# Reading an antibody interface, change by change: RNase P protein

Target, the ribonuclease P protein component from a Gammaproteobacteria bacterium: MHDSQEQKLEFQLPKRCRLTGSAQFGAVFSQHKKVSNRHFRILVRYKHDQSDSRIGIIVSRRVSRKAVNRNRIKRQLREAFRLNRHKLKNMDLIVIAHRICETATNDELSGSVIKLLRKLES

Starting design, an antibody Fv with heavy and light variable domains: VH: EVQLQQSGTVLARPGASVKMSCEASGYTFDLDLIHWLKKRPGQGLEWIGTILPDFGYISYNQRFKGKAKLTAVTSTSTAYMELSSLTNEDSAVYYCTRNDLISSSGPGMDYWGQGTTLTVSS VL: DIQMTQTTSSLSASLGDRVTISCRASQDVRNMLTWYQQKPDGTVKLLIYYGSNLASGVPSRFSGSGSGTDYSLTISNLEQEDVANYFCQQSYSIPKTFGGGTKLEIK

Modelled complex:
Amino acid sequence: MHDSQEQKLEFQLPKRCRLTGSAQFGAVFSQHKKVSNRHFRILVRYKHDQSDSRIGIIVSRRVSRKAVNRNRIKRQLREAFRLNRHKLKNMDLIVIAHRICETATNDELSGSVIKLLRKLES
Amino acid sequence: EVQLQQSGTVLARPGASVKMSCEASGYTFDLDLIHWLKKRPGQGLEWIGTILPDFGYISYNQRFKGKAKLTAVTSTSTAYMELSSLTNEDSAVYYCTRNDLISSSGPGMDYWGQGTTLTVSS
Amino acid sequence: DIQMTQTTSSLSASLGDRVTISCRASQDVRNMLTWYQQKPDGTVKLLIYYGSNLASGVPSRFSGSGSGTDYSLTISNLEQEDVANYFCQQSYSIPKTFGGGTKLEIK
């Protein structure tokens, strides 16, 4: 059992930890540093107000034409961020998926993004 | 090479609508921002809005909400701007520009279309 | 709206000179300031982003400086190809806004 409703609650990010609206995305697009690997690019904007770190996710139709697959990728990214956000201080992130993510397994997606998030832990 | 090819000069009557195009080539269209700008004689540039194709991110200058509508078609790598309820104040040159999110360059409008001239007269 | 002001609309200088073009914001833009070059043929090139970072392919004789509300573009060792209109743009606040430009001419 379980598990499905508890896992769903554990996988959900609070709204305060998600980038919402054009102003928040626009701020990151306008000022950021970039880190990347074969699966993802992360745009990161450091804040100075001691607010929660937040994530926005971009998975274009070029990565996959199937919505269920794009949503699978997004869920892996949200969960990886949720479990690691205590190590990420005062930053807004936009994670952009590369085309190779289309055929990546859940473990590959999770491991790959966590490796990038570690580069941001300074 | 990156190119932004804009549609030709438009002559329109007050109250009409016009839809102008910006066809992109030489890069991955749906992964970079497209900005739309207005230039009137004797005035500086005005930012109209920004779209990230295929992601659903759209941000408008409040001054142009209801006046301008931004769309994009990724299959033809073309961004569009529709201007409605035209008045003489809409007579201007309109530019589309690219803002690169993928390469190692910083944010900025690194490629510009040649401009579309709109003349609104009775 | 954040107003961007370039007080000098036209500037005349000699080859080899060092010139400085100023841009002032009506409020702090937190280094979210970009400089552009528009050549006489109408083509536009991104020169500087984040106030001081040189864009790819831009000659090192261009530099940006400043913070807060006051920003400058410096061109060292002027060349004929530098004849252009130079304008600033802030991205700190929506709407994005532009300076009126400074036209650089060679004597």

## The site

The target's protein partners a catalytic RNA in processing tRNA precursors. The binder sits on a helix carrying the target's Ser22, Phe25, Gly26, Phe29 and Ser30, the adjoining Gln31 and His32, and strands holding Lys33, Lys34, Arg41, Ile57 and Ile58. The surface is thus part greasy, part positively charged.

In the starting design, heavy Leu33, Phe55, Tyr57 and Leu101 cover the greasy part. The CDR-H3 backbone hydrogen-bonds to target Lys34 and Arg41, while light Met32 and Tyr50 rest on target Gln31.

Every structure here is modelled, and every effect on binding comes from computation, not experiment. Residues are numbered sequentially along each chain. Each mutant is compared with the baseline, the best design so far.

## Heavy Ser104Asp + light Met32Phe

Heavy Ser104, in CDR-H3, only grazes target Lys34 and Arg41. Light Met32, in CDR-L1, packs on target Gln31. Is binding to the target likely to get worse or better with both changes?

Result: better, most likely, by prediction; this mutant becomes the baseline. Phe32 covers target Gln31 and His32, while Asp104 makes no steady contact. Light Arg30 also gains a hydrogen bond to target His48. The broader aromatic side chain may help, but the two changes are not separated here.

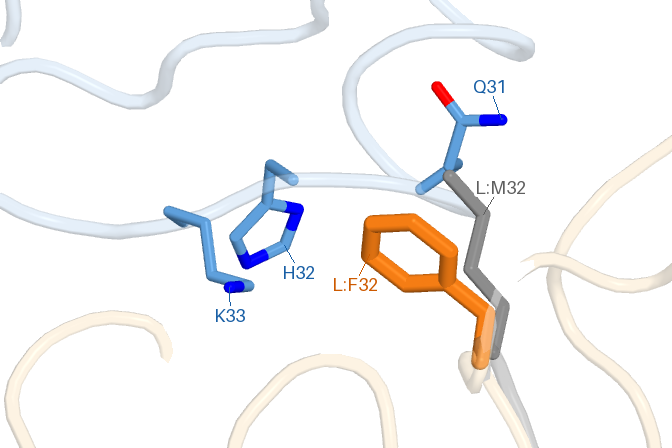
Light Met32Phe, old side chain gray and new one orange, beside target Gln31, His32 and Lys33 in blue, with the old binder laid onto the new pose. These views use one predicted model apiece and draw its polar contacts as dashes; the text counts only contacts that most of the models share.

## Heavy Ile102Leu

Heavy Ile102, in CDR-H3, hydrogen-bonds through its backbone to target Arg41. Imagine a binder differing from the baseline only by this change. How does its affinity compare?

Result: higher predicted affinity than the baseline, so the change is carried forward. Leu102 keeps the backbone hydrogen bond and also packs on target Arg41, although heavy Asp100 loses its backbone bond to target Lys34. The added side-chain contact is a plausible reason.

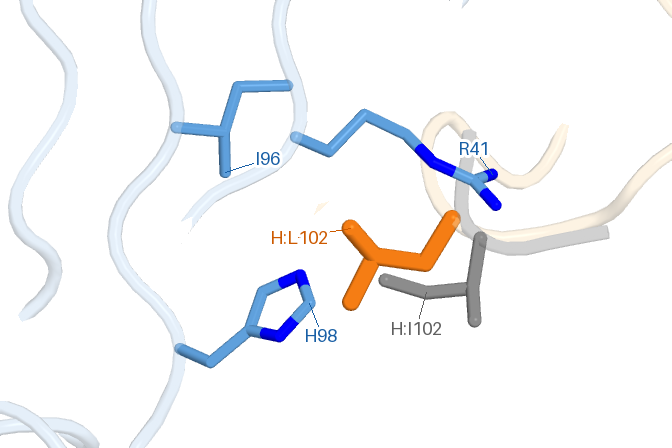
Heavy Ile102Leu beside target Arg41, Ile96 and His98.

## Light Ile94Leu

Light Ile94, in CDR-L3, packs on target Gly26. Classify the effect of this change on interface affinity: enhancing, neutral or detrimental?

Result: enhancing, by prediction, and the mutant becomes the baseline. Leu94 reaches target Ser30 as well as Gly26, and heavy Asp30 gains a salt bridge with target Arg62. Leucine is the same size as isoleucine but differently branched, which may suit this spot better.

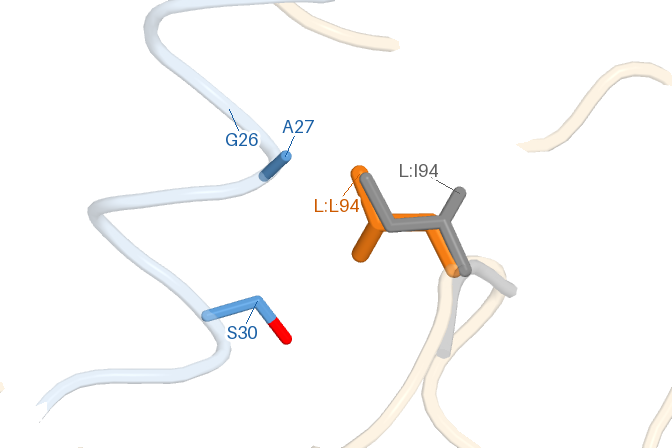
Light Ile94Leu beside target Gly26, Ala27 and Ser30.

## Light Phe32Glu

Light Phe32 now packs on target Gln31, His32 and Lys33. What is the likely effect of putting a negative charge here?

Result: likely a large loss in binding, as modelled; the baseline stays. Glu32 keeps only target Gln31. Farther away, heavy Asp54 loses its salt bridge with target Arg61 and heavy Tyr57 its packing on target Phe25. Glutamate lacks the aromatic surface that covers His32, and that probably outweighs any attraction to the nearby lysine.

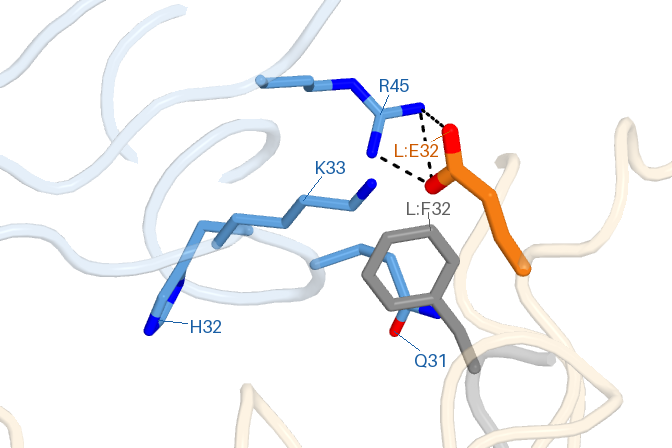
Light Phe32Glu beside target Gln31, His32, Lys33 and Arg45.

## Heavy Pro107Gly

Heavy Pro107, late in CDR-H3, packs on target Ser30. Does binding get worse or better when it becomes glycine?

Result: much worse, most likely, by prediction, and the baseline is unchanged. Gly107 makes only slight contact with target Phe29. Heavy Leu52 also loses target Phe29, and heavy Leu102 loses target Arg41. Glycine has no side chain to fill proline's place, a likely part of the cause.

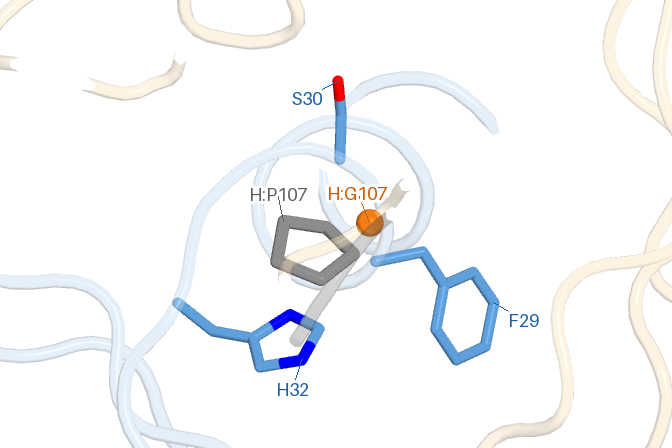
Heavy Pro107Gly beside target Phe29, Ser30 and His32.

## Light Arg30Tyr + light Phe32Met

Both residues are in CDR-L1. Light Arg30 hydrogen-bonds to and packs on target His48; light Phe32 packs on target Gln31, His32 and Lys33. Imagine a binder with just these two changes to the baseline. How does its affinity compare?

Result: lower predicted affinity than the baseline, which stays. Tyr30 still packs on target His48 but without the hydrogen bond, and Met32 loses target His32. Either loss could contribute; the pair does not show which matters more.

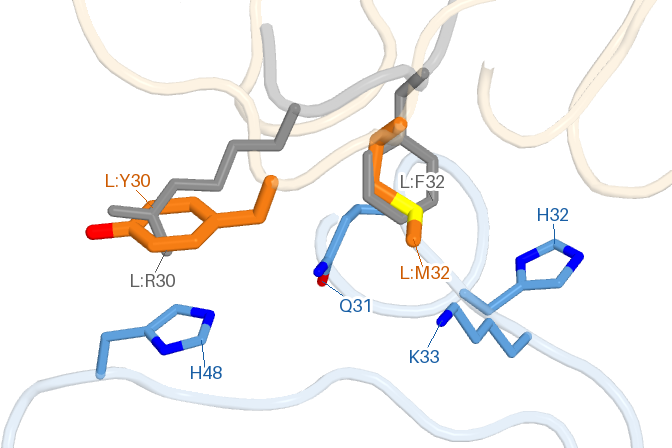
Light Phe32Met and light Arg30Tyr beside target Gln31, His32, Lys33 and His48.

## Heavy Ser103Gly

Heavy Ser103, in CDR-H3, hydrogen-bonds through its backbone to target Lys34 and Arg41. Is removing its side chain enhancing, neutral or detrimental?

Result: enhancing, by prediction; the change is carried forward. Gly103 keeps both backbone hydrogen bonds, so the serine side chain seems dispensable. The contacts do not explain the gain itself, since the only other shift is a lost backbone bond from heavy Ile58 to target Ser22.

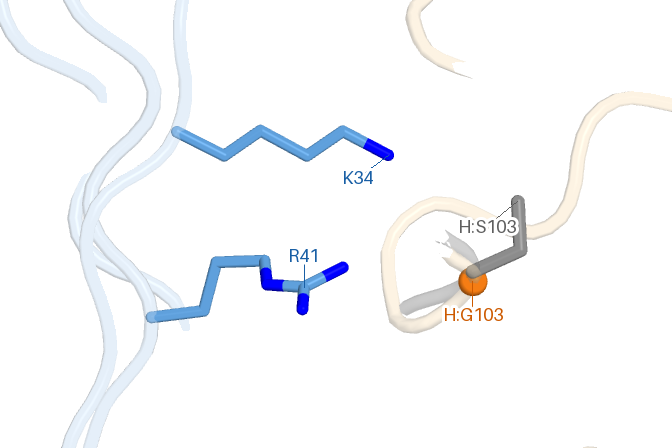
Heavy Ser103Gly beside target Lys34 and Arg41.

## Heavy Thr28Pro + heavy Phe29Tyr

These neighbors sit in CDR-H1, at the edge of the interface. Heavy Thr28 has no steady target contact, and heavy Phe29 only brushes target Arg62. What is the likely effect of changing both?

Result: likely no real change in binding, as predicted, and the baseline stays. Pro28 and Tyr29 each touch target Arg62 only lightly. With so little contact before or after, a flat outcome is unsurprising.

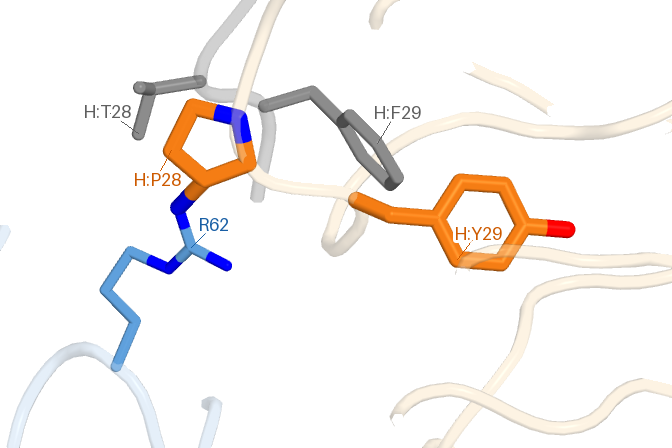
Heavy Phe29Tyr and heavy Thr28Pro beside target Arg62, with the old binder laid onto the new pose.

## Heavy Leu33Val

Heavy Leu33, in CDR-H1, packs on target Phe29. Does trimming it to valine make binding worse or better?

Result: worse, most likely, by prediction; the baseline stays. Val33 still packs on target Phe29, but heavy Tyr57 loses its packing there and on target Gly26, and heavy Phe55 leaves target Phe25 for Val59. The smaller side chain may support the greasy cluster less well.

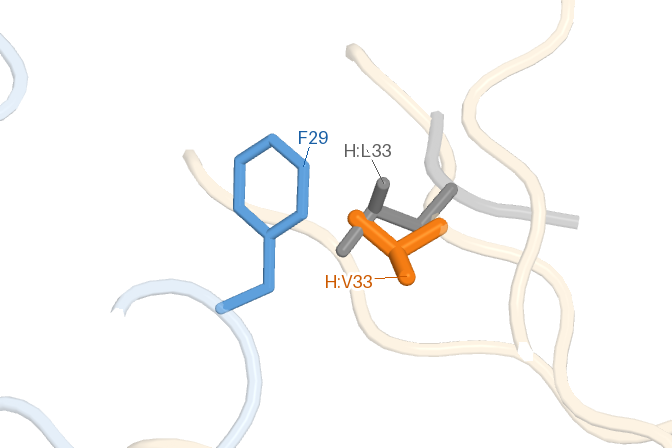
Heavy Leu33Val beside target Phe29.

## Heavy Pro107Arg

Heavy Pro107 still packs on target Ser30. Imagine the baseline with only this residue changed, to a long, positively charged one. How does its affinity compare?

Result: far lower predicted affinity than the baseline, which stays. The model does not settle on a dependable placement for this mutant, so its contacts cannot be read. Arginine's size and charge may fit poorly where compact proline sits, but that remains a guess.

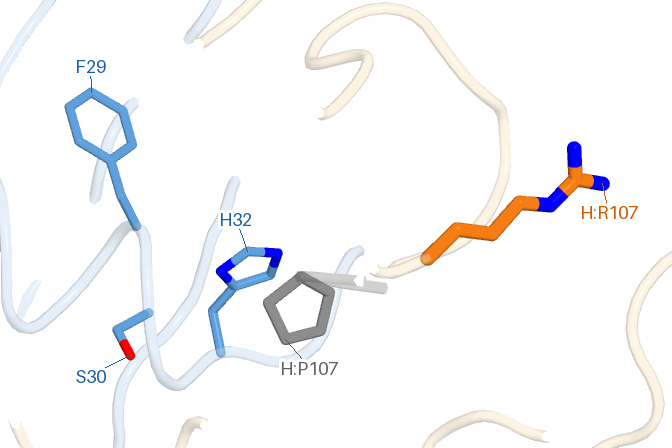
Heavy Pro107Arg beside target Phe29, Ser30 and His32, with the mutant laid onto the earlier design's pose.

## Heavy Gly106Lys

Heavy Gly106, in CDR-H3, lightly touches target His32 and Lys34. Classify its change to lysine: enhancing, neutral or detrimental?

Result: strongly detrimental, by prediction, so the baseline is kept. Lys106 finds no steady target contact, and heavy Leu31 and Leu102 lose their packing on target Ile96 and Arg41. A likely reason is repulsion between the new positive charge and target Lys34.

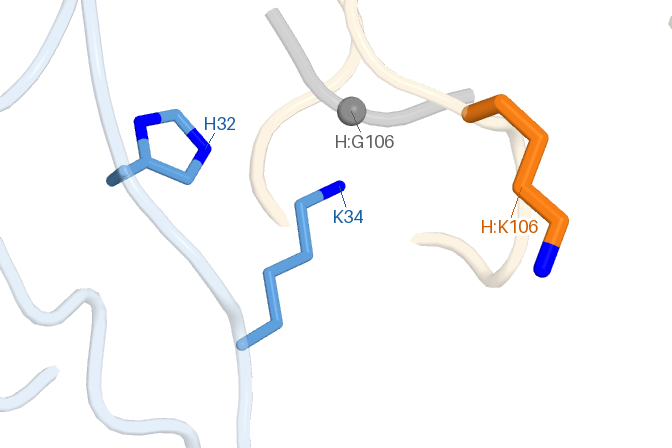
Heavy Gly106Lys beside target His32 and Lys34.

## Heavy Tyr57Arg + light Tyr50Arg

Heavy Tyr57, in CDR-H2, packs on target Ser22, Phe25, Gly26 and Phe29. Light Tyr50, in CDR-L2, packs on target His32 and Lys33, and its side chain hydrogen-bonds to the backbone of His32. What is the likely effect of making both arginine?

Result: likely a large loss in binding, as modelled; the baseline stays. Heavy Arg57 keeps only target Phe25, while light Arg50 lies against target Lys33, like charge near like charge. Lost aromatic packing and repulsion are both plausible causes, and the paired changes cannot be ranked.

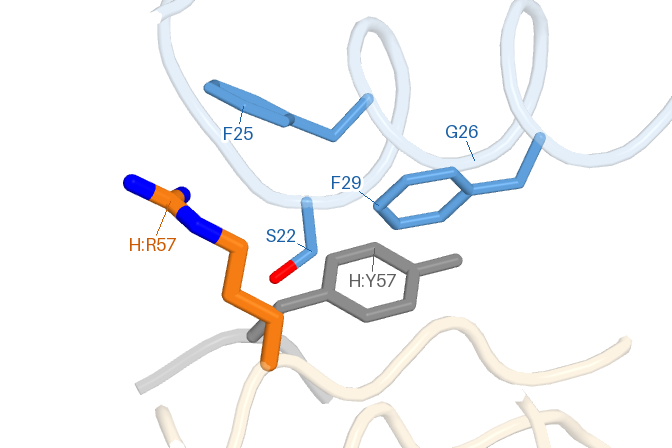
Heavy Tyr57Arg beside target Ser22, Phe25, Gly26 and Phe29.

## Heavy Asn99Glu + heavy Ser105Phe

Both residues are in CDR-H3, and neither has a steady target contact. Does changing the two together make binding worse or better?

Result: better, most likely, by prediction, and this mutant becomes the baseline. Glu99 lightly touches target Phe29 and His32, and Phe105 gains a backbone hydrogen bond to target Lys34. Yet heavy Asp104 loses a salt bridge with target Arg41, and light Arg30 its hydrogen bond to target His48. The contacts do not clearly explain the gain or divide the credit.

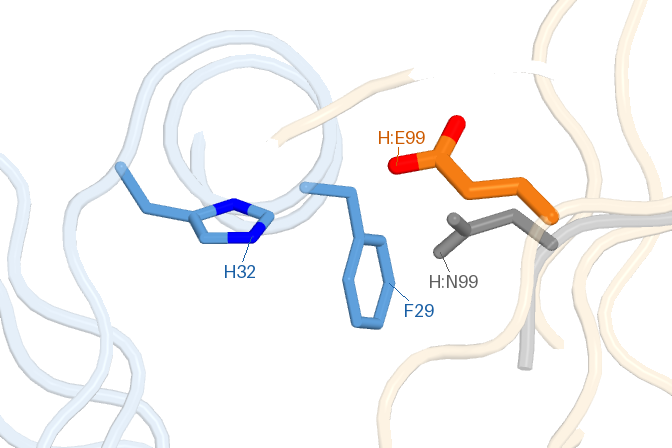
Heavy Asn99Glu beside target Phe29 and His32.

## Light Phe32Ile

Light Phe32 packs on target Gln31 and His32 in the current baseline. Imagine only this residue becoming isoleucine. How does the affinity compare?

Result: far lower predicted affinity than the baseline, which stays. Ile32 keeps target Gln31 but loses His32. Heavy Phe105 and light Ser91 also lose hydrogen bonds to target Lys34 and Ser30. Isoleucine is greasy but not aromatic, so greasiness alone seems insufficient.

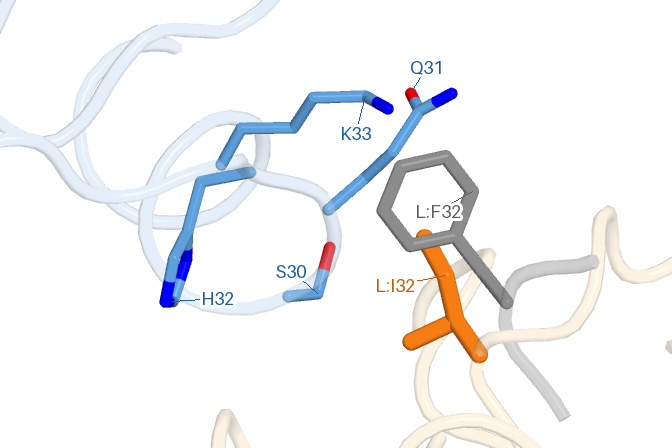
Light Phe32Ile beside target Ser30, Gln31, His32 and Lys33.

## Light Tyr92Asn

Light Tyr92, in CDR-L3, packs on target Gln31 and hydrogen-bonds to it through its backbone. Is the change to asparagine enhancing, neutral or detrimental?

Result: neutral, by prediction; the baseline stays. Asn92 gives up the packing but still has a hydrogen bond to target Gln31. A polar residue facing a polar one may be enough here.

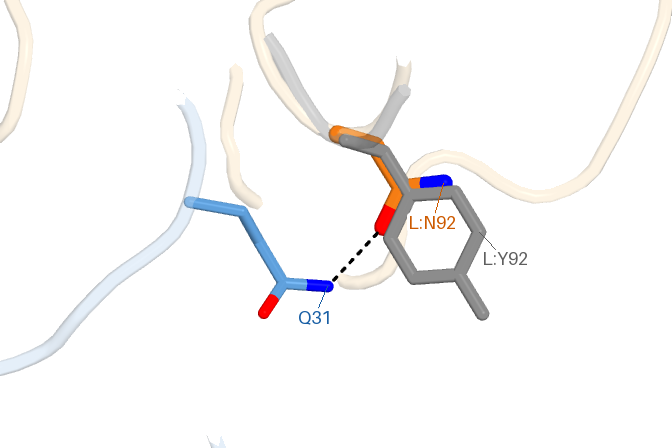
Light Tyr92Asn beside target Gln31.

## Light Phe32Leu

Light Phe32 again starts with target Gln31 and His32. What is the likely effect of replacing it with leucine?

Result: likely a large loss in binding, as predicted, and the baseline stays. Leu32 packs on target Gln31 alone, and light Tyr50 loses its packing on target Lys33. As with isoleucine, the missing aromatic ring is the likeliest reason.

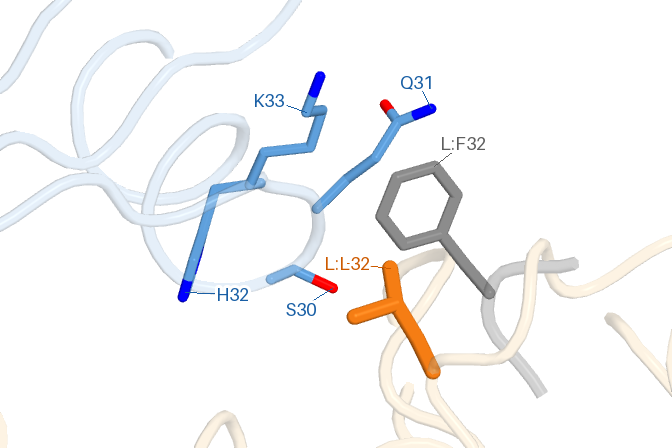
Light Phe32Leu beside target Ser30, Gln31, His32 and Lys33.

## The overall best design

The best design is the heavy Asn99Glu + Ser105Phe mutant, which also carries heavy Ile102Leu, Ser103Gly and Ser104Asp and light Met32Phe and Ile94Leu. Its predicted binding is far better than the starting design's.

Final design, heavy and light variable domains: VH: EVQLQQSGTVLARPGASVKMSCEASGYTFDLDLIHWLKKRPGQGLEWIGTILPDFGYISYNQRFKGKAKLTAVTSTSTAYMELSSLTNEDSAVYYCTREDLLGDFGPGMDYWGQGTTLTVSS VL: DIQMTQTTSSLSASLGDRVTISCRASQDVRNFLTWYQQKPDGTVKLLIYYGSNLASGVPSRFSGSGSGTDYSLTISNLEQEDVANYFCQQSYSLPKTFGGGTKLEIK

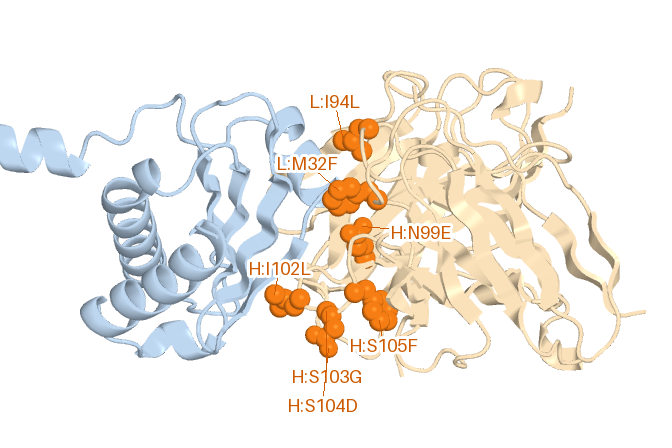
The whole final complex, target pale blue and binder pale orange, with side chains that differ from the start shown as orange spheres.

## What this target wants from a binder

The predictions favor phenylalanine at light 32, against target Gln31 and His32. Glutamate, isoleucine and leucine each cost heavily there; methionine also looks weaker, though it was only tested alongside other changes.

On the target's greasy helix, they favor leucine at heavy 33 over valine, and leucine at light 94 over isoleucine. Tyrosines at heavy 57 and light 50 appear worth keeping, though only their joint replacement was tested.

In CDR-H3, the predictions favor proline at 107, leucine at 102 and glycine at 103 and 106, with backbone hydrogen bonds to target Lys34 and Arg41. Glutamate at 99 with phenylalanine at 105 is favored only as a pair. Heavy 28 and 29, changed together, and light 92 seem more tolerant.

What to avoid is new positive charge near target Lys33 and Lys34: every mutant that adds it around there is predicted to bind far worse, though size and lost packing may share the blame. Light Arg30, beside target His48, shows that positive charge can still be accommodated farther out.